Side-chain replacements in a nanobody against a DUF6922 protein

The site on this DUF6922 domain-containing protein, from a Candidatus Woesebacteria bacterium, mixes aromatic rings with charged and polar groups across helices and loops. A binder has to cover the rings without burying their polar neighbours unpartnered. All structures and outcomes described here were predicted by a model, and none came from experiment.

Target sequence: MSSLPLYFKKLFWDIDFSTLEKDKNKEFIIERVLEFGDVCDFEDLKKLYSLEDIKNVLKNSRNLSFKSANFYALILKVPRKEVLCLRKPLIQRQDRF

Starting nanobody: EVQLVESGGGLVQAGGSLRLSCAASGSTSNIYGMGWYRQAPGKQRVVVASIYRGGFTNYSNSVKGRFTISRDNAKNTVYLQMNSLKPEDTAVYYCWLLRTGGGGYWGQGTQVTVSS

Here is the predicted structure of the unmutated complex.
């Protein structure tokens, strides 16, 4: 059984939602909302996780588009130089699938 | 802009194995994830397995322990190794691809038929 609220289910169409666990899959869930969620999904995310957890994923993720990383760096007041997906010379390796 | 080609489907007896492949071509930068859905006759498509850039994988409970998803990043290809096949695994298997920035793509499907 998933420990996530059912209102997230539509965001996780590619995964068996019943297998997602709030604590075990924290980084994946936060990344999904930051990259693919809308404003309402982000407000719901803040009900599940601390701002510190969300900021840590933002900073350390290698899986956010520049657009999403830039937007959330602004919203969450995280210096851009601390966000891996925004540090072009050091992070822009050939991140092929 | 992205084309997905599935292969490896076929007819197999229960207890047997098949390996599906899905090759992505075209605009293949920024692939976030790839995976498989299946659709049995008269049923809706359901999740089978997925793999993401960073190595995270997920399986539906019905296939966990029997199916393994893997990838070859150099070829932008994912594989689904299907072991211990059962008649209820009979379906059309669809590959999908999701890019960062929101683009999603589907393959045309490959038929898997498991006879008793």
């Amino acid at each position: 059984m998933s420990s996530l609220p059912l209102y997230f289910k539509k965001l996780f169409w590619d995964i068996d939602f019943s297998t997602l666990e709030k604590d075990k899959n924290k980084e994946f869930i936060i990344e999904r909302v930051l990259e693919f969620g809308d404003v309402c999904d982000f407000e719901d995310l803040k009900k599940l996780y601390s701002l510190e957890d969300i900021k840590n994923v933002l900073k350390n993720s290698r899986n956010l588009s520049f657009k999403s990383a830039n937007f959330y760096a602004l919203i969450l007041k995280v210096p851009r130089k601390e966000v891996l997906c925004l540090r072009k010379p050091l992070i822009q390796r050939q991140d092929r699938f | 802009e992205v084309q997905l080609v599935e292969s490896g489907g076929g007819l197999v007896q229960a207890g047997g194995s098949l390996r599906l492949s899905c090759a992505a071509s075209g605009s293949t930068s920024n692939i976030y994830g790839m995976g498989w859905y299946r659709q049995a006759p008269g049923k809706q498509r359901v999740v089978v397995a997925s793999i993401y850039r960073g190595g995270f994988t997920n399986y539906s409970n019905s296939v966990k322990g029997r199916f393994t998803i893997s990838r070859d990043n150099a070829k932008n290809t994912v594989y689904l190794q299907m072991n211990s096949l059962k008649p209820e695994d009979t379906a059309v298997y669809y590959c999908w691809l999701l890019r960062t920035g929101g683009g999603g793509y589907w393959g045309q499907g490959t038929q898997v038929t498991v006879s008793s």

Residues are numbered sequentially along each chain, not by an antibody scheme. Replacements were always in the binder, and each candidate was compared with the parent sequence, the best design up to that point.

1. Tyr59→Phe, in CDR2, left predicted binding essentially unchanged. Both rings only grazed target Asp16 and Thr19, so the hydroxyl appeared to contribute little. New hydrogen bonds from binder Arg53 and Asn73 to target Arg62 and Arg96 brought no net benefit, and the parent sequence stayed.

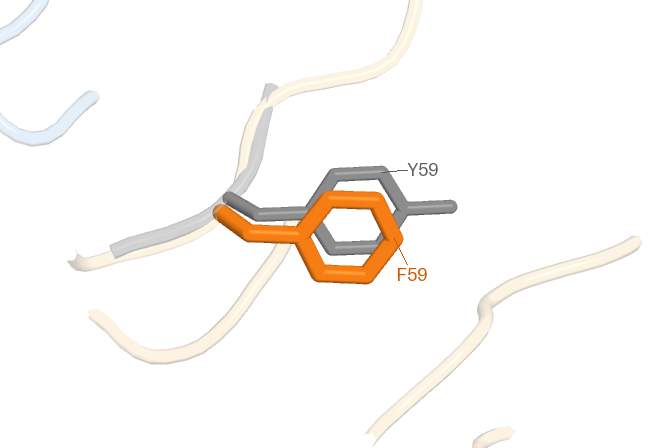
Tyr59→Phe, with no target residue near enough to draw; close-ups show the old side chain in gray, the new in orange and target residues in blue. Dashes in these pictures mark polar contacts in a single prediction; only those that persist from model to model count as bonds in the text.

2. Thr100→Leu, in CDR3, increased predicted affinity. Threonine had rested against target Glu35 and Ser65; leucine kept Glu35 and exchanged Ser65 for Asn63. Its longer hydrocarbon side chain may have fitted better against the carbon portions of these polar residues. Binder Arg53 also gained a hydrogen bond to the target Arg62 backbone, while binder Tyr52 lost target Ile15. This became the parent sequence.

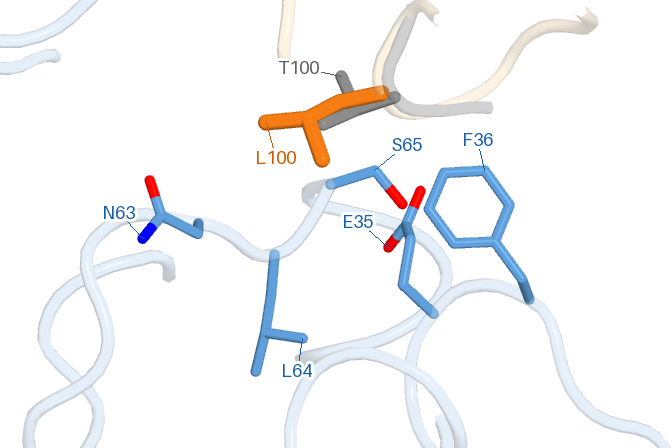
Thr100→Leu beside target Glu35, Phe36, Asn63, Leu64 and Ser65.

3. Ser29→Phe, in CDR1, made no appreciable difference to predicted binding. Neither residue held a steady contact with the target, so the ring apparently had nothing to cover. Binder Tyr37 lost its contacts with target Trp13 without evident cost. Serine was kept.

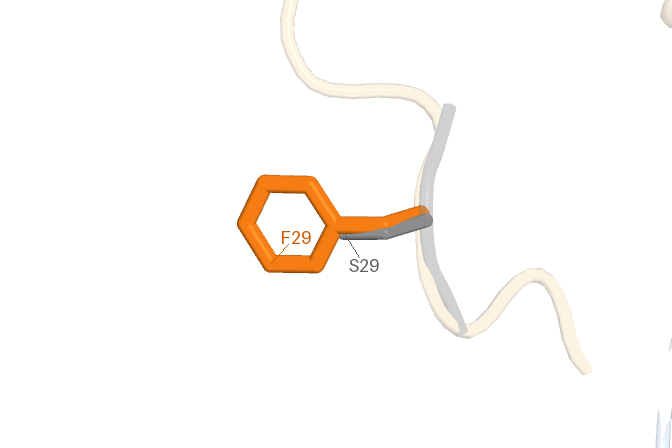
Ser29→Phe, with no target residue close enough to be drawn.

4. Gly33→Lys, in CDR1, sharply reduced predicted binding. Glycine had lain at the edge of target Phe97, the terminal residue, which was surrounded by binder Ile31, Met34 and several framework side chains. With lysine, the model could not place the binder reliably. A long, charged side chain may not have fitted there, and it was rejected.

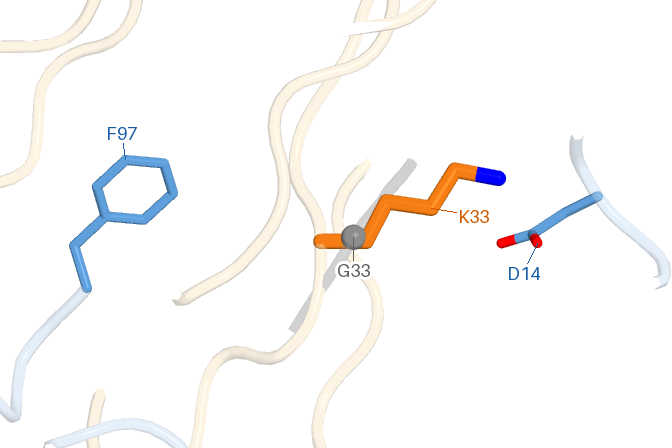
Gly33→Lys near target Asp14 and Phe97.

5. Tyr52→Asp, in CDR2, gave a far poorer predicted binder. Tyrosine had hydrogen-bonded to target Asp14 and lain against both that residue and Phe28. The variant had no dependable docked structure. Removing the ring and bringing a carboxylate near Asp14 were both plausible causes, and tyrosine stayed.

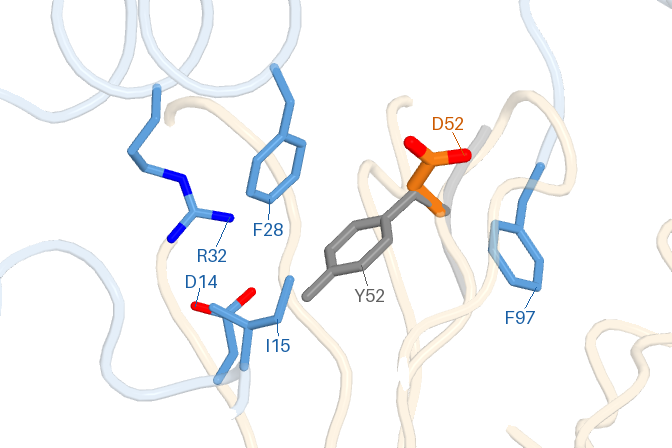
Tyr52→Asp, laid onto the earlier design's pose, with target Asp14, Ile15, Phe28, Arg32 and Phe97.

6. Tyr52→His/Leu98→Gly was predicted to bind much more weakly. Histidine preserved the Asp14 hydrogen bond and Phe28 contact, but glycine in CDR3 gave up leucine's contacts with target Trp13 and Phe36. Binder Trp106 also lost Trp13, although binder Tyr32 reached it. Uncovering these aromatics was a likely cost, but neither replacement was tested alone. Both were dropped.

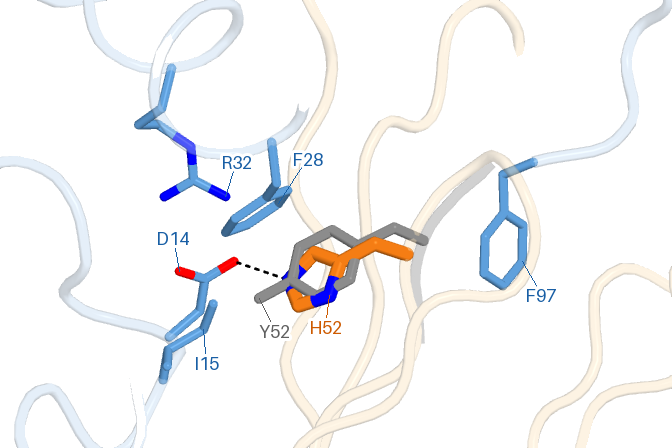
Tyr52→His with target Asp14, Ile15, Phe28, Arg32 and Phe97.

7. Leu100→Tyr/Gly102→Leu, both in CDR3, was inferior by the score. Tyrosine kept target Glu35 and Asn63 and added a hydrogen bond to the Asn63 backbone, while Leu102 settled against target Phe36, which glycine had only brushed. However, the hydrogen bonds from binder Gly101 to Glu35 and from binder Arg53 to target Arg62 disappeared. The combined bulk may have shifted the loop, and the pair was discarded.

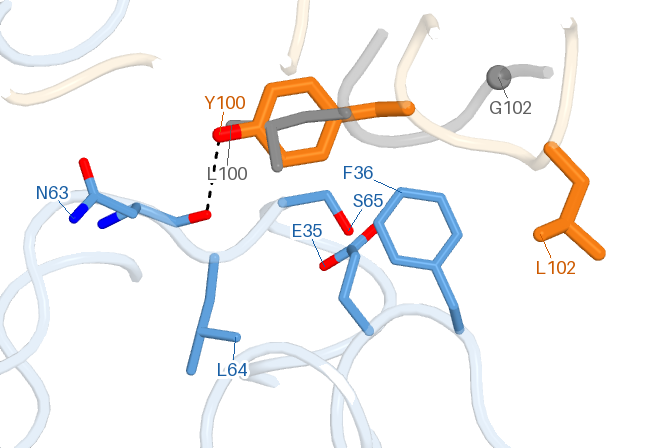
Leu100→Tyr/Gly102→Leu beside target Glu35, Phe36, Asn63, Leu64 and Ser65.

8. Gly33→Glu/Leu100→Thr decreased predicted affinity greatly. No reliable complex emerged, so the fate of the contacts with target Phe97, Glu35 and Asn63 could not be read. Threonine at 100 had been compatible with docking in the starting design, which pointed to glutamate at 33 as the main difficulty. Neither was retained.

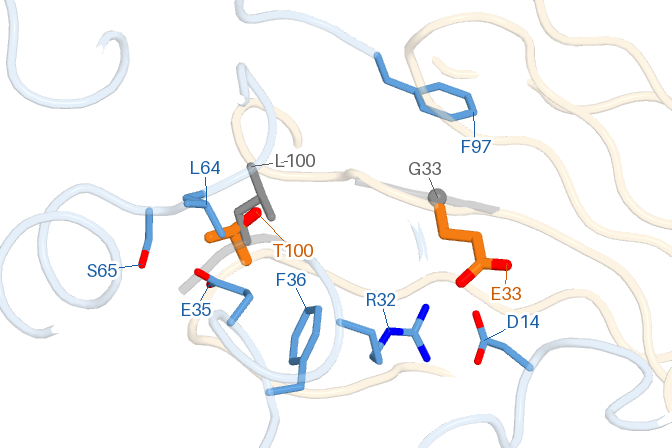
Gly33→Glu/Leu100→Thr, laid onto the earlier design's pose, with target Asp14, Arg32, Glu35, Phe36, Leu64, Ser65 and Phe97.

9. With Leu98→Arg/Gly101→Ser, in CDR3, predicted binding fell steeply. Arginine still reached target Trp13 and Phe36 but brought its positive charge close to target Arg32. Serine kept the backbone hydrogen bond to target Glu35 and added one to Ser65. Charge repulsion seemed the likeliest explanation, though the pairing left serine's effect unknown. The parent sequence stood.

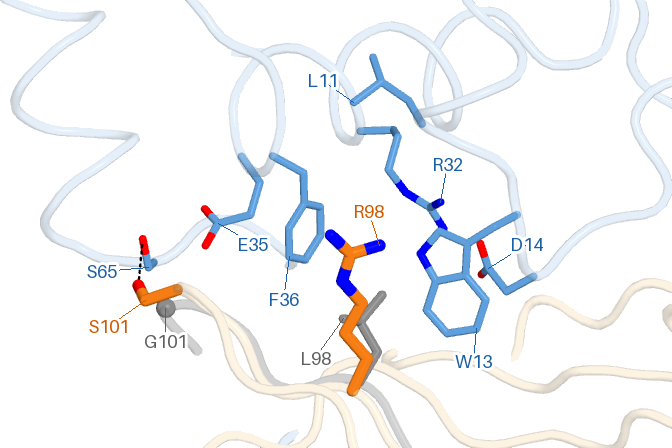
Leu98→Arg/Gly101→Ser among target Leu11, Trp13, Asp14, Arg32, Glu35, Phe36 and Ser65.

10. Asn30→Gly/Gly104→Val was predicted to bind more tightly. Position 30, in CDR1, had no lasting target contact before or after. In CDR3, valine reached target Trp13 where glycine had offered nothing, joining binder Tyr37, Trp96 and Trp106 around the indole. Binder Tyr52 regained target Ile15 as binder Phe56 lost it. Extra nonpolar cover for Trp13 was a plausible benefit, but this candidate could not separate the replacements. Both entered the parent sequence.

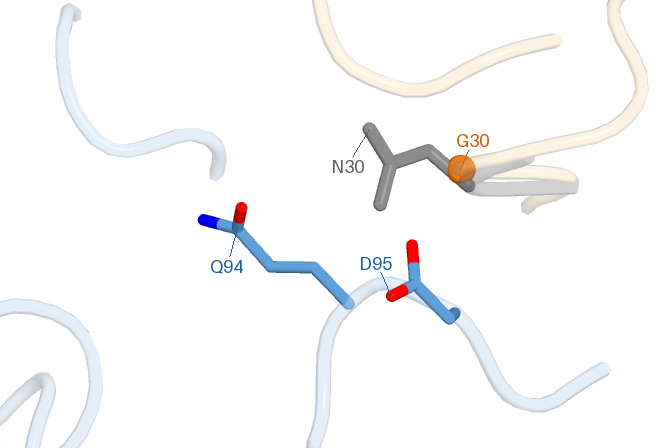
Asn30→Gly near target Gln94 and Asp95.

11. After Ser29→Phe/Arg99→Lys, predicted binding was about the same. This time phenylalanine met target Leu90 and Ile91, outside the main site, with no evident reward. Lysine in CDR3 retained arginine's charge and its marginal contact with target Phe36. Neither was carried forward.

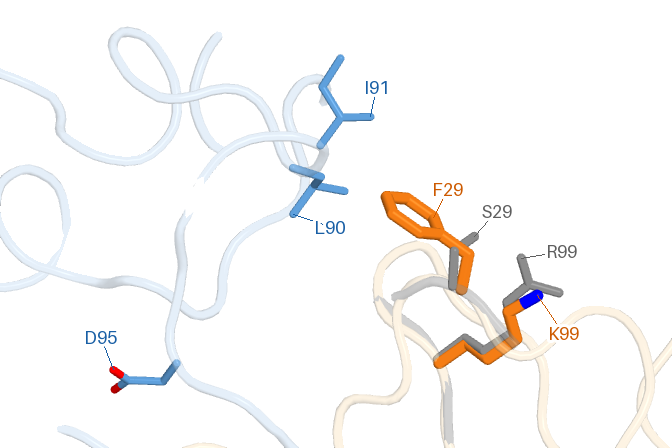
Ser29→Phe/Arg99→Lys with target Leu90, Ile91 and Asp95.

12. Ser29→Phe, alone on the current parent sequence, scored level with it. The ring found no steady partner, suggesting that its contact with target Leu90 and Ile91 had been incidental. A salt bridge appeared between binder Arg53 and target Asp95 without improving the prediction, and serine remained.

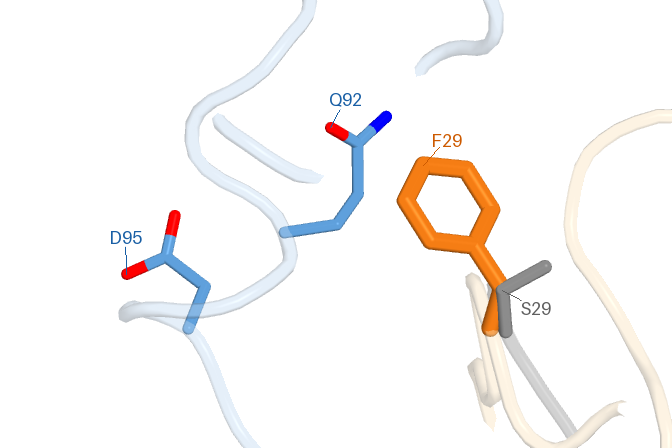
Ser29→Phe near target Gln92 and Asp95.

13. Tyr52→Met/Leu98→Trp was far inferior by the score. Methionine still touched target Asp14 but lost the hydrogen bond, along with Ile15 and Phe28. Tryptophan spread across target Trp13, Asp14, Arg32 and Phe36, where leucine in this parent had engaged only Phe36. Binder Tyr32 and Leu100 both lost target Asn63. Missing tyrosine contacts, crowding at 98, or both could have been responsible, and the candidate was set aside.

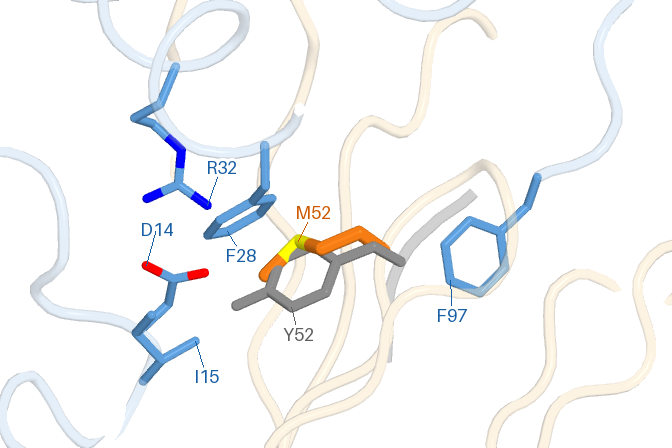
Tyr52→Met with target Asp14, Ile15, Phe28, Arg32 and Phe97.

14. Ser29→Asn left predicted affinity where it was. Like serine, asparagine formed no persistent contact with the target, consistent with a position outside the working interface. It was not adopted.

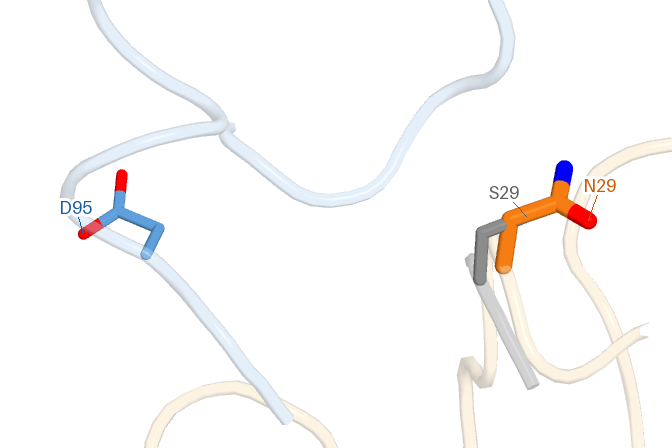
Ser29→Asn near target Asp95.

15. Tyr52→Gln produced a poorer predicted binder. Glutamine kept the hydrogen bond to target Asp14 and the contact with Phe28, but no longer lay against Asp14 or Ile15. Binder Arg53 lost its bond to target Arg62, and new ones from binder Tyr32 to target Glu31 and binder Ser50 to the Asp14 backbone did not compensate. The result suggested that tyrosine's broad ring mattered alongside its hydrogen bond, and it was kept.

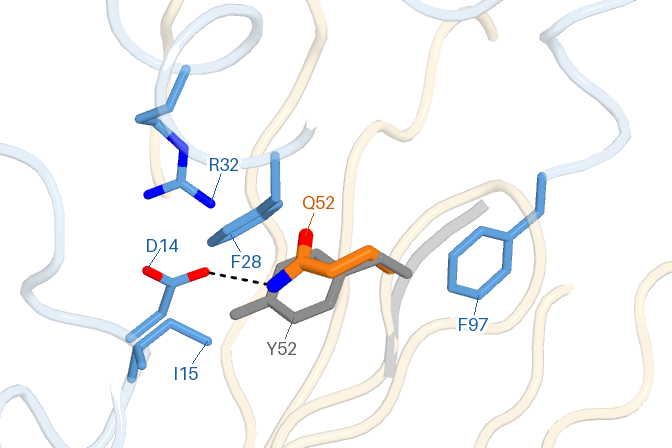
Tyr52→Gln with target Asp14, Ile15, Phe28, Arg32 and Phe97.

16. Predicted affinity decreased with Arg99→Lys/Val104→Gly. Lysine again only skimmed target Phe36, while glycine surrendered valine's contact with target Trp13. Binder Val78 also lost target Phe97. Because Lys99 had been tolerated in candidate 11, the loss probably came from removing valine, supporting its role in candidate 10. The parent sequence was retained.

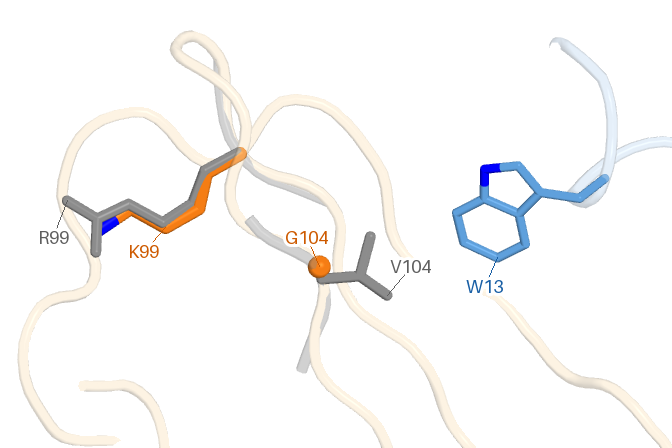
Arg99→Lys/Val104→Gly with target Trp13.

17. Gly33→Asp was predicted to bind far more weakly. Glycine's light contact with target Phe97 gave way to a complex that could not be modelled with confidence, as with lysine and glutamate. Similar results from both charges suggested a lack of room, a cost of burying charge, or a backbone that needed glycine. The replacement was rejected.

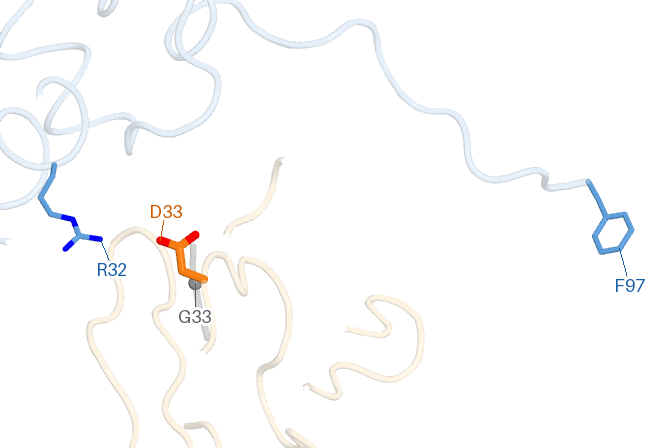
Gly33→Asp near target Arg32 and Phe97.

Candidate 10 was the best overall, carrying Asn30→Gly/Thr100→Leu/Gly104→Val. It was a far better predicted binder than the starting nanobody, and its interface was modelled with confidence.

Final sequence: EVQLVESGGGLVQAGGSLRLSCAASGSTSGIYGMGWYRQAPGKQRVVVASIYRGGFTNYSNSVKGRFTISRDNAKNTVYLQMNSLKPEDTAVYYCWLLRLGGGVYWGQGTQVTVSS

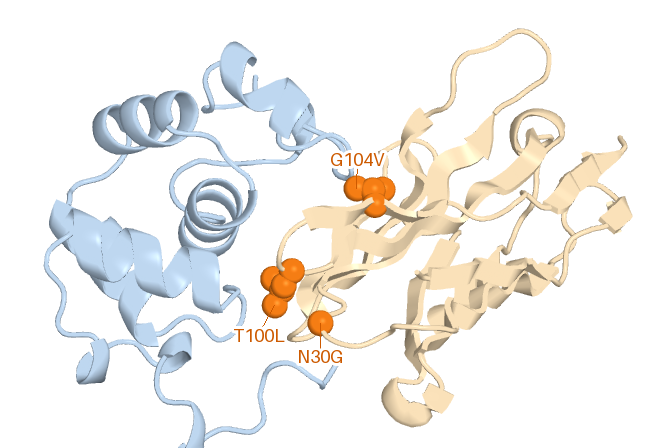
The final complex, with the target pale blue, the binder pale orange and side chains that differ from the start as orange spheres.

The predictions favored nonpolar cover for the target's aromatic rings. Target Trp13 was enclosed by binder Tyr37, Trp96, Trp106 and the added Val104, and target Phe36 by binder Tyr32 and Leu98. Target Phe97 sat among binder Ile31, Met34, Arg53, Arg71, Asn73 and Val78, although those positions were never varied.

At the polar parts of the site, the predictions favored tyrosine at binder position 52, which hydrogen-bonded to target Asp14 while covering Ile15 and Phe28. Leucine at 100 suited target Glu35 and Asn63, with the neighbouring Gly101 backbone bonded to Glu35. A medium-sized, uncharged leucine appeared to suit 98, though its alternatives were tested only in pairs.

The predictions argued against charged side chains in place of binder Gly33, loss of Tyr52, positive charge near target Arg32, and added bulk at 100 and 102 together. The replacements tried at 29, 59 and 99 appeared to matter little, and extra hydrogen bonds alone did not ensure better predicted binding.